# Shaping a minibinder against a DUF3558 protein

Our target is a DUF3558 domain-containing protein from Streptomycetaceae.

Target sequence: MILFTQSGCATDSDDSAHAAPTKPALDVCALATEEEVGAVLGQPAKGRRDDSALPGRTQCTYVNAAAKGRIVFIALLPFEVNRQTKPGTLPVAGVGDVALYDEASIGGHLYVRKGSVNFAVNYAFDPLAPGIPAQPSSQIRDRLETLARAIVSRL

Starting binder: SNKYFEDSVKSKKEVIEVLKKFFKKREDLVEVLDEILEEDEDEDELMTAKEIEKYLYKILERFEKKGADPKNVKLFEDMLDSGLLEIILYRLNQ

Here is the predicted structure of the unmutated complex.
């Protein structure tokens, strides 16, 4: 069995034919600063590693008590982002090689591919929490695009 | 620490009850959720966040298998992709 784990740092070579990753495993919580994520929440944010049960998917989740019922997360995806990923997504220009936005009733998420890296940035809110103002979908999309561009700049 | 996602341990019943609140006007989904609880002899079984994630995807499969309205199934799937797990955990940790 060949594993693409953080062991890629042992070889650190881009010229491997088949067996080693082309670059070290990314730290999902280091892709963006807390200030950059806080701009999406409208409040300072603190991130926590919160990996998925899905193999190969890692996640950093950001919350703030003052932004009650609102969550942002960044995920590294084990699959390639392309136009067939999900029907009803909207193409987004100017973010990585491919970017697709999906509006949801509880927020929005932006899928991005840059080179061999596939990631998502998401904003979600609890629709049942009292006192949480609804945010327009276009503002959520714009904020997520800004965050995603910051992440792409580091890839 | 981020209490919303630390070692959260929640029962199947707690998760289903939150989902029923989110989808209270989508009777086809609520019917399937009620069936899931009626069939589950261990509804008080506690689940970690990762187990809850897997459970939510099993619920999605059940919605599809039972022929729930495709628009409602898509809404659930879109919510799964958009942080439904995290919102459930946030709410249950209040």
């Amino acid at each position: 069995m060949i594993l693409f784990t953080q062991s890629g740092c042992a070889t650190d070579s881009d010229d491997s034919a088949h067996a080693a990753p082309t670059k070290p495993a990314l730290d999902v919580c280091a892709l963006a600063t807390e200030e950059e994520v806080g701009a999406v929440l409208g409040q300072p944010a603190k991130g926590r590693r919160d990996d998925s049960a899905l193999p190969g998917r890692t996640q950093c989740t950001y919350v703030n008590a003052a932004a009650k019922g609102r969550i942002v997360f960044i995920a590294l995806l084990p699959f390639e982002v392309n136009r067939q990923t999900k029907p009803g997504t909207l193409p987004v220009a100017g973010v990585g090689d491919v970017a697709l936005y999906d509006e949801a009733s509880i927020g929005g998420h932006l899928y991005v591919r840059k080179g061999s890296v596939n990631f998502a940035v998401n904003y979600a809110f609890d629709p049942l929490a009292p006192g949480i103002p609804a945010q327009p979908s276009s503002q959520i999309r714009d904020r997520l695009e800004t965050l995603a561009r910051a992440i792409v700049s580091r890839l | 620490s981020n209490k919303y996602f630390e070692d959260s341990v929640k029962s199947k019943k707690e998760v289903i009850e939150v989902l029923k609140k989110f989808f209270k006007k989508r009777e086809d989904l609520v019917e399937v959720l009620d069936e899931i609880l009626e069939e589950d002899e261990d509804e008080d079984e506690l689940m970690t966040a990762k187990e809850i994630e897997k459970y939510l995807y099993k619920i999605l499969e059940r919605f599809e298998k039972k022929g729930a309205d495709p628009k409602n199934v898509k809404l659930f799937e879109d919510m799964l992709d958009s942080g439904l797990l995290e919102i459930i955990l946030y709410r249950l940790n209040q």

Every structure and outcome here is a computed prediction, and none has been checked at the bench.

## 1. E86A

When we introduce E86A into the starting binder, predicted binding is greatly weakened. The glutamate, in helix 5, hydrogen-bonds to target Q59 and rests against I71 and F73. Alanine is too short to do the same, and the complex no longer models reliably. Those contacts seem worth the cost of sitting near the target's negative D50.

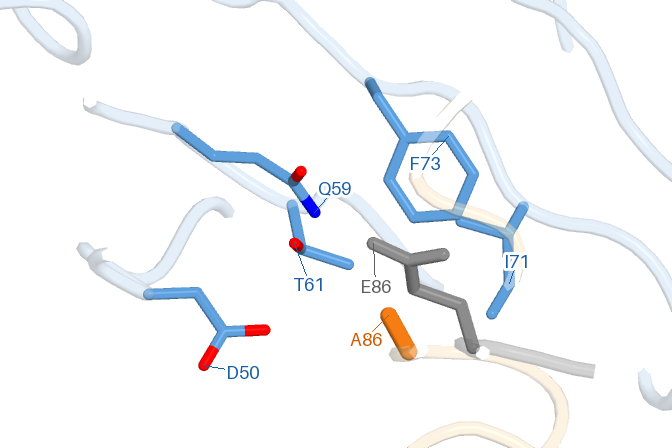
E86A near target Q59, I71 and F73, with the old side chain gray, the new one orange and target residues blue. In every panel, a dashed line is a polar contact in that particular model; a bond that most other predictions lack is treated as absent in the text.

## 2. E53D and E86D

For predicted binding, E53D with E86D is very harmful. Binder E53, in helix 3, hydrogen-bonds to target S52 and the backbone of A53. Both substitutions keep the charge but shorten the side chain, and no convincing pose emerges. Reach may matter, though we cannot say at which position.

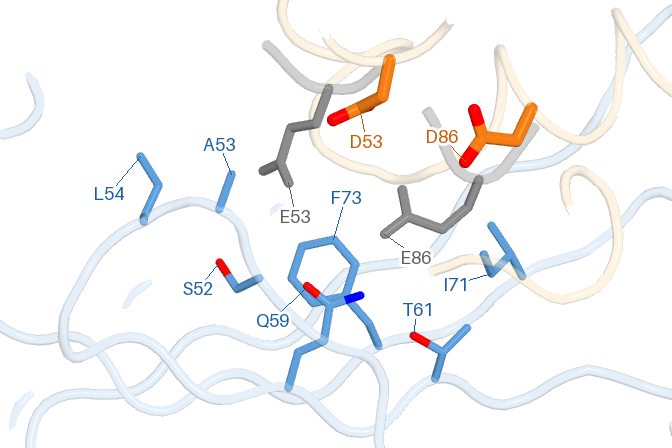
E53D and E86D with target S52, A53, Q59, I71 and F73.

## 3. D78N

For the D78N variant, predicted affinity improves. The aspartate in helix 4 sits close to target D102, like charge against like. Asparagine, similar in size but neutral, only grazes it, so the gain plausibly comes from relieving repulsion. Binder D81, S82 and R91 also pick up hydrogen bonds. We carry D78N forward in our working design.

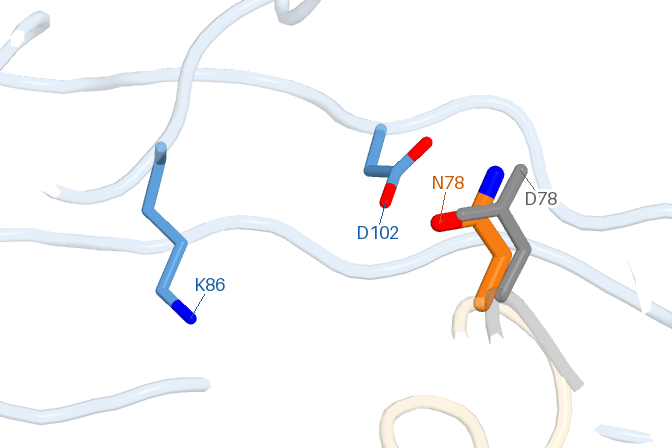
D78N beside target K86 and D102.

## 4. K21M and D81P

Following K21M and D81P, this binder is expected to bind less tightly. Position 21, in helix 1, touches target L128 either way. Position 81 gives up hydrogen bonds to target H109 and Y111 for a backbone bond to R57. Proline also tends to disrupt helices, making it the likelier culprit, though the pair leaves that open.

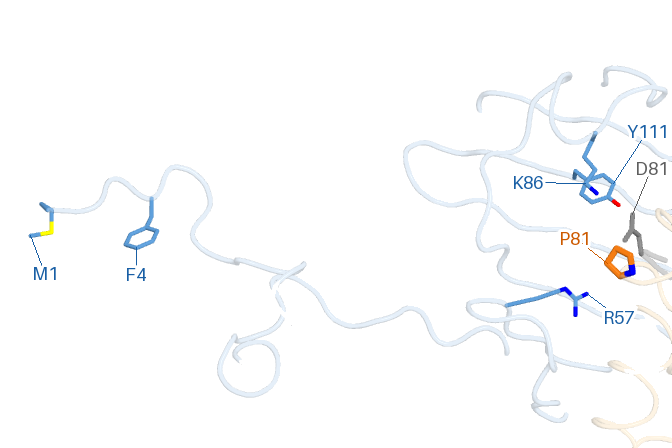
D81P with target R57, K86 and Y111.

## 5. E53L and L60F

Looking at E53L with L60F, the predicted verdict is strongly unfavorable. Leucine lies against target A53 and L54, but cannot make the glutamate's hydrogen bonds. Further along helix 3, position 60 loses its contact with target I2. Either change could be responsible.

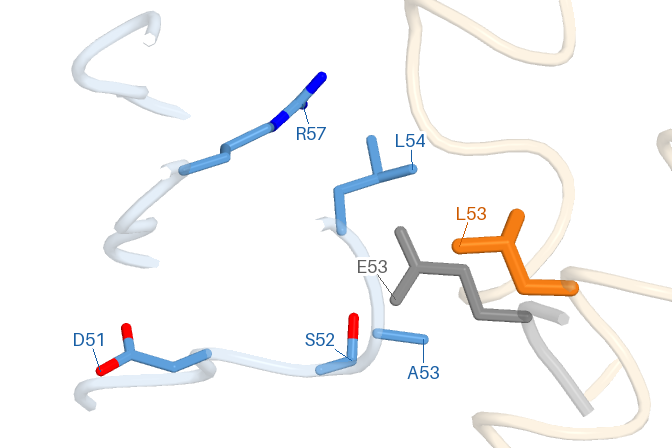
E53L against target S52, A53 and L54.

## 6. E53T and Y90H

For the binder carrying E53T and Y90H, modelled association is heavily disfavored relative to the working design. Threonine probably lacks the glutamate's reach to the target's S52 loop. Histidine replaces a helix 5 tyrosine that leans on target K68 and G69 and hydrogen-bonds to the G69 backbone. With no trustworthy pose, we cannot divide the blame.

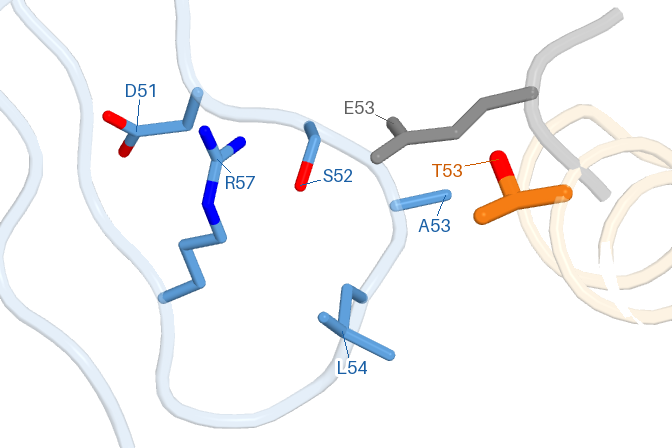
E53T near target S52, A53 and L54.

## 7. R91H

When R91H enters the working design, predicted binding is essentially unchanged. The helix 5 arginine forms a salt bridge with target D126 and hydrogen-bonds to the L128 backbone. Histidine hydrogen-bonds to D126 and still touches L128, so a polar partner may be enough here. We keep the arginine.

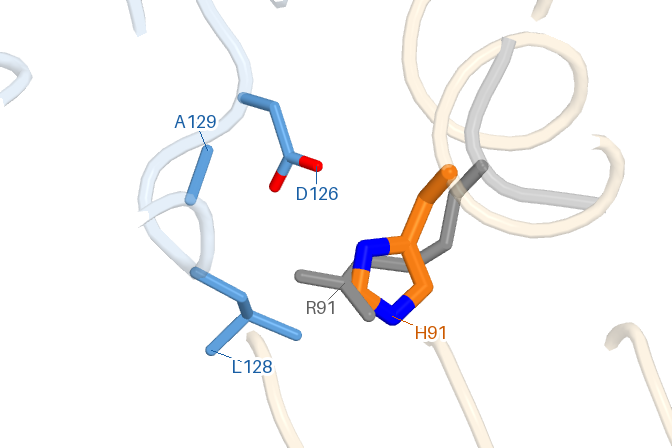
R91H beside target D126 and L128.

## 8. F5N and R91Y

F5N together with R91Y badly damages predicted binding. We remove an aromatic ring from the binder's N-terminal loop, where it lies against target D50, and also the arginine paired with D126. The binder finds no dependable placement. The previous step suggests the salt bridge is dispensable, but tyrosine may fit differently from histidine, so both substitutions remain suspects.

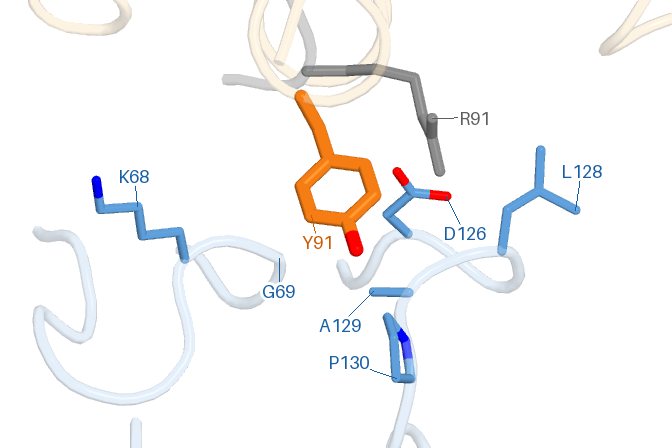
R91Y near target D126, L128 and A129.

## 9. N2P and E6L

With N2P and E6L, computed affinity declines steeply. Both lie in the N-terminal loop, where N2 makes a backbone hydrogen bond to target R48 and E6 sits near the like-charged D50. Removing that charge might sound helpful, yet the model cannot place this binder with any certainty. The old contacts do not settle why.

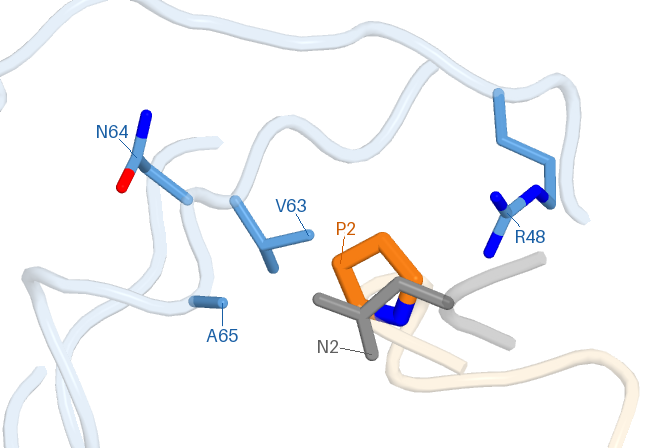
N2P, laid onto the earlier design's pose, near target R48, V63, N64 and A65.

## 10. S1Q and N78M

After S1Q and N78M, we expect the binder to hold on far less tightly. Position 1 merely brushes the target before and after. Methionine spreads across target D102, E103 and A104, while helix 3 loses contacts with target A53 and L54. A greasy side chain may suit that acidic patch poorly, although N78M is not tested alone.

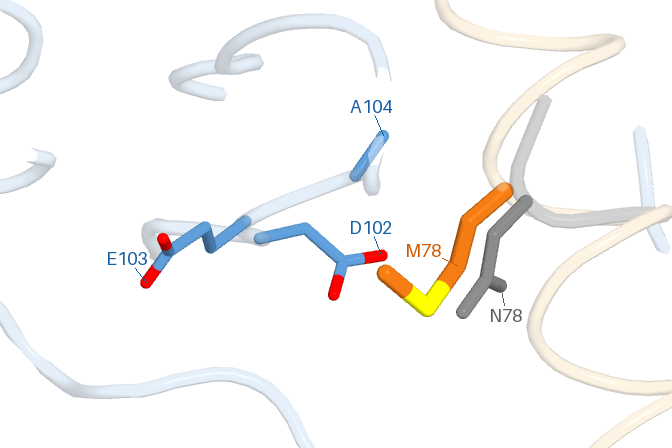
N78M against target D102, E103 and A104.

## 11. D81E and Y90M

For D81E with Y90M, the predicted verdict is favorable. The longer glutamate keeps the hydrogen bonds to target H109 and Y111 and adds a salt bridge with K86. Methionine gives up the tyrosine's hydrogen bond but settles against target G69 and the hydrophobic I71. Either could explain the gain, and both join the working design.

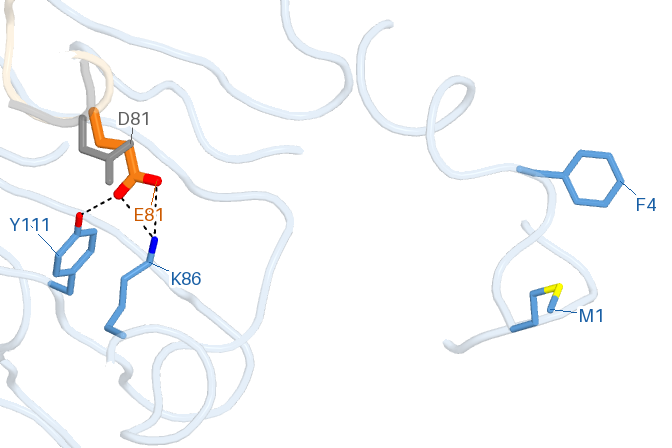
D81E with target K86 and Y111.

## 12. F22R

With F22R, predicted association is far less favorable than for the working design. The helix 1 phenylalanine covers target P127 and L128. Arginine finds a salt bridge with D126, but leaves P127, and the whole pose shifts, breaking binder E81's salt bridge with target K86. The new charge pair apparently cannot replace that hydrophobic packing.

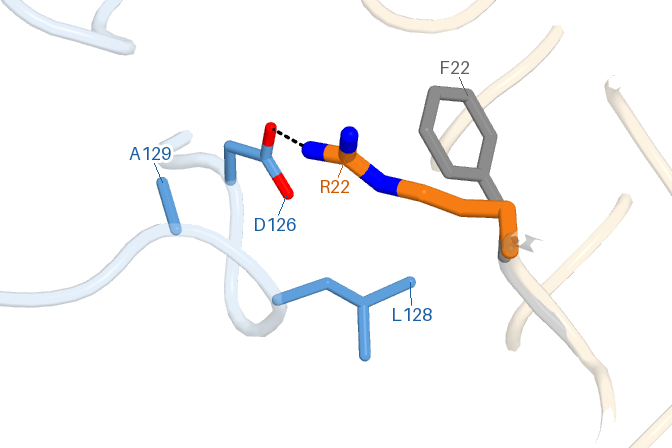
F22R, with the old binder laid onto the new pose, near target D126, L128 and A129.

## 13. A49K and L75E

When we introduce A49K and L75E, predicted binding is improved. In helix 3, an alanine with no lasting contact becomes a lysine that pairs with target D50 and hydrogen-bonds to its backbone. In helix 4, a leucine that skims target S105 becomes a glutamate bonded to its side chain and backbone.

Binder Y4 also gains contacts, while E81 loses its salt bridge and its H109 hydrogen bond. Both new residues give polar target groups a partner, which may explain the net benefit. We carry the pair forward.

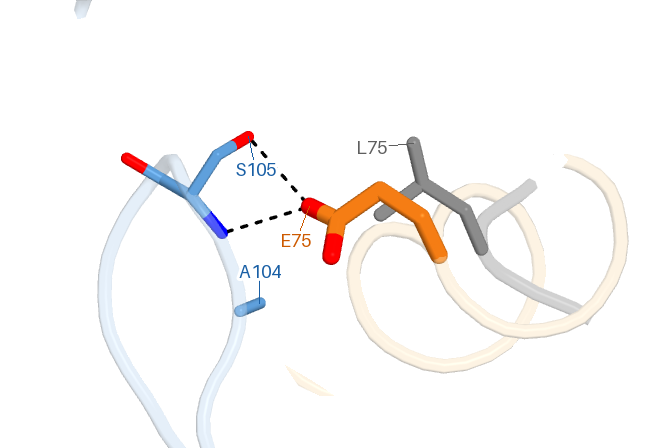
L75E beside target A104 and S105.

## 14. N2P

For predicted binding, N2P alone is inconsequential. By now the asparagine only brushes target V63, N64 and A65, and proline simply rests on V63. This casts suspicion on E6L in step 9, although the working design has changed since then. We keep N2.

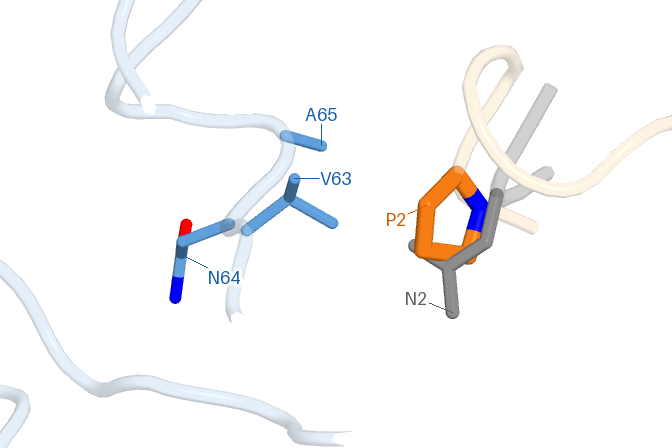
N2P near target V63, N64 and A65.

## 15. K74Q

For the K74Q variant, modelled affinity holds steady. Position 74, in helix 4, trades a salt bridge with target D102 for a hydrogen bond to the P87 backbone. Binder N78 and E81 both engage target K86, perhaps compensating. The lysine stays.

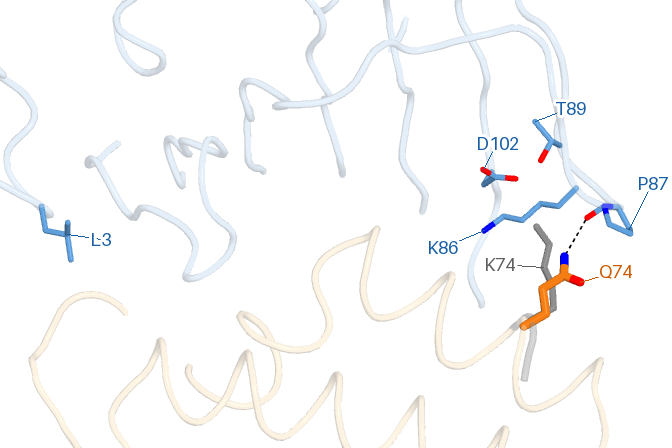
K74Q with target K86, P87 and D102.

## 16. N2P and I87V

Following N2P and I87V, this binder should, by prediction, bind about as tightly as the working design. Proline just grazes target V63. In helix 5, the smaller valine touches target A124, F125 and D126 as isoleucine does, so the extra carbon seems unnecessary. Neither substitution is adopted.

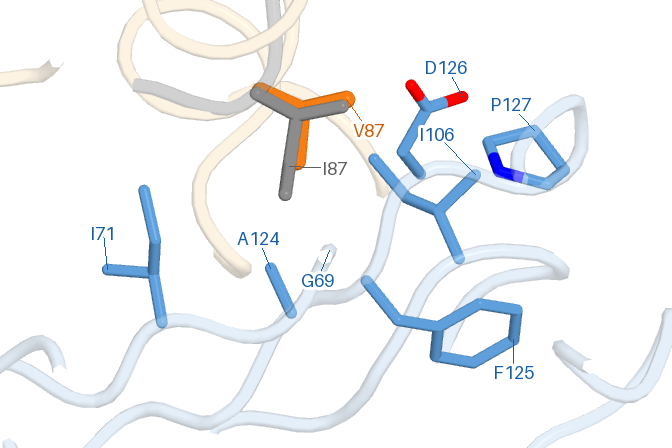
I87V against target A124, F125 and D126.

## 17. E81V and G83R

Looking at E81V with G83R, the computed verdict is sharply unfavorable. Valine cannot keep the hydrogen bond to target Y111. Binder G83, in the loop before helix 5, sits just off target I71, F73 and I106, where arginine could bring too much bulk and an unwelcome charge. No credible pose remains to tell these explanations apart.

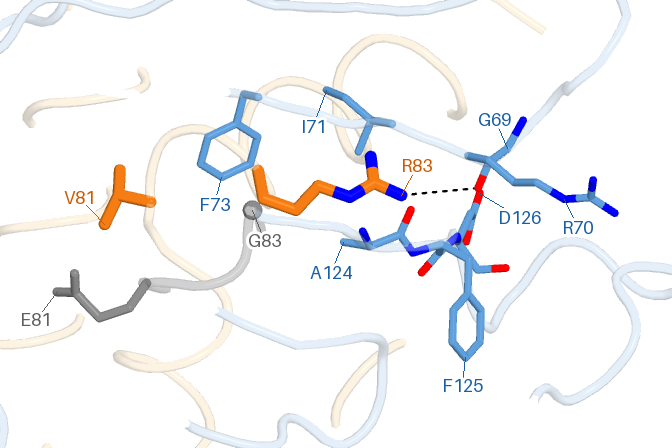
G83R and E81V, with target I71, F73 and A124.

## 18. Y4A and K74Q

For the binder carrying Y4A and K74Q, predicted association is on par with the working design. Alanine loses the tyrosine's hydrogen bond to target D50 and its packing with T61 and V63, while glutamine again gives up the D102 salt bridge. The contacts do not explain why so much can go at so little cost. We keep neither change.

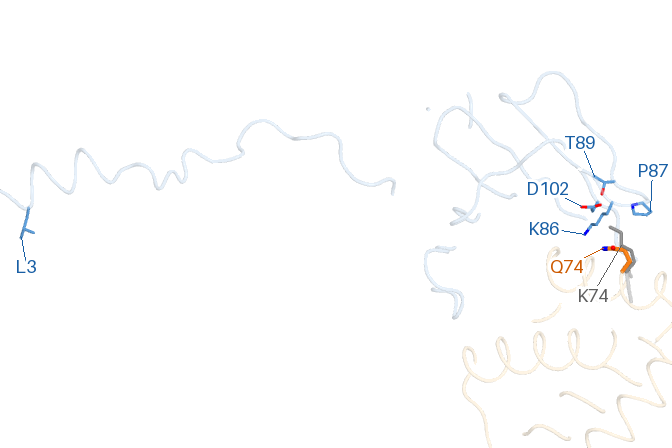
K74Q near target K86, P87 and D102.

## What this target wants

The best design comes from step 13. It carries A49K, L75E, D78N, D81E and Y90M, and is predicted to bind far better than the starting binder, with a confidently modelled interface.

Final binder: SNKYFEDSVKSKKEVIEVLKKFFKKREDLVEVLDEILEEDEDEDELMTKKEIEKYLYKILERFEKKGADPKNVKEFENMLESGLLEIILMRLNQ

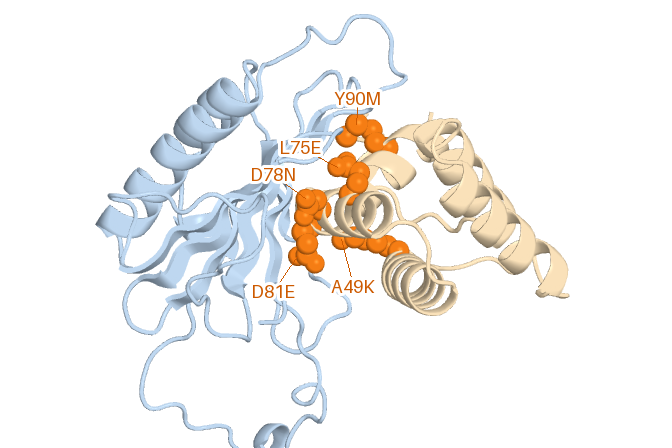
The final complex, with the target pale blue, the binder pale orange and side chains that differ from the start as orange spheres.

The predictions favor a glutamate at binder position 86, reaching target Q59, a phenylalanine at 22, covering P127 and L128, and a neutral amide at 78, near D102. Single substitutions support each of these.

Paired substitutions give less certain support to binder E53 at the target's S52 loop, K49 at D50, E75 at S105, an acidic residue at 81 facing Y111, and M90 against I71. Binder F5 and G83 also look safer left alone. There is more freedom at binder positions 2, 4 and 74, while 87 accepts valine and 91 accepts histidine.

The predictions argue against cutting back binder E86, placing aspartate at 78, or trading F22's packing for a charge. They also counsel caution with replacing E53 or putting proline or valine at 81. Above all, they favor side chains matched to their patch of the target, since extra contacts alone do not guarantee a better design.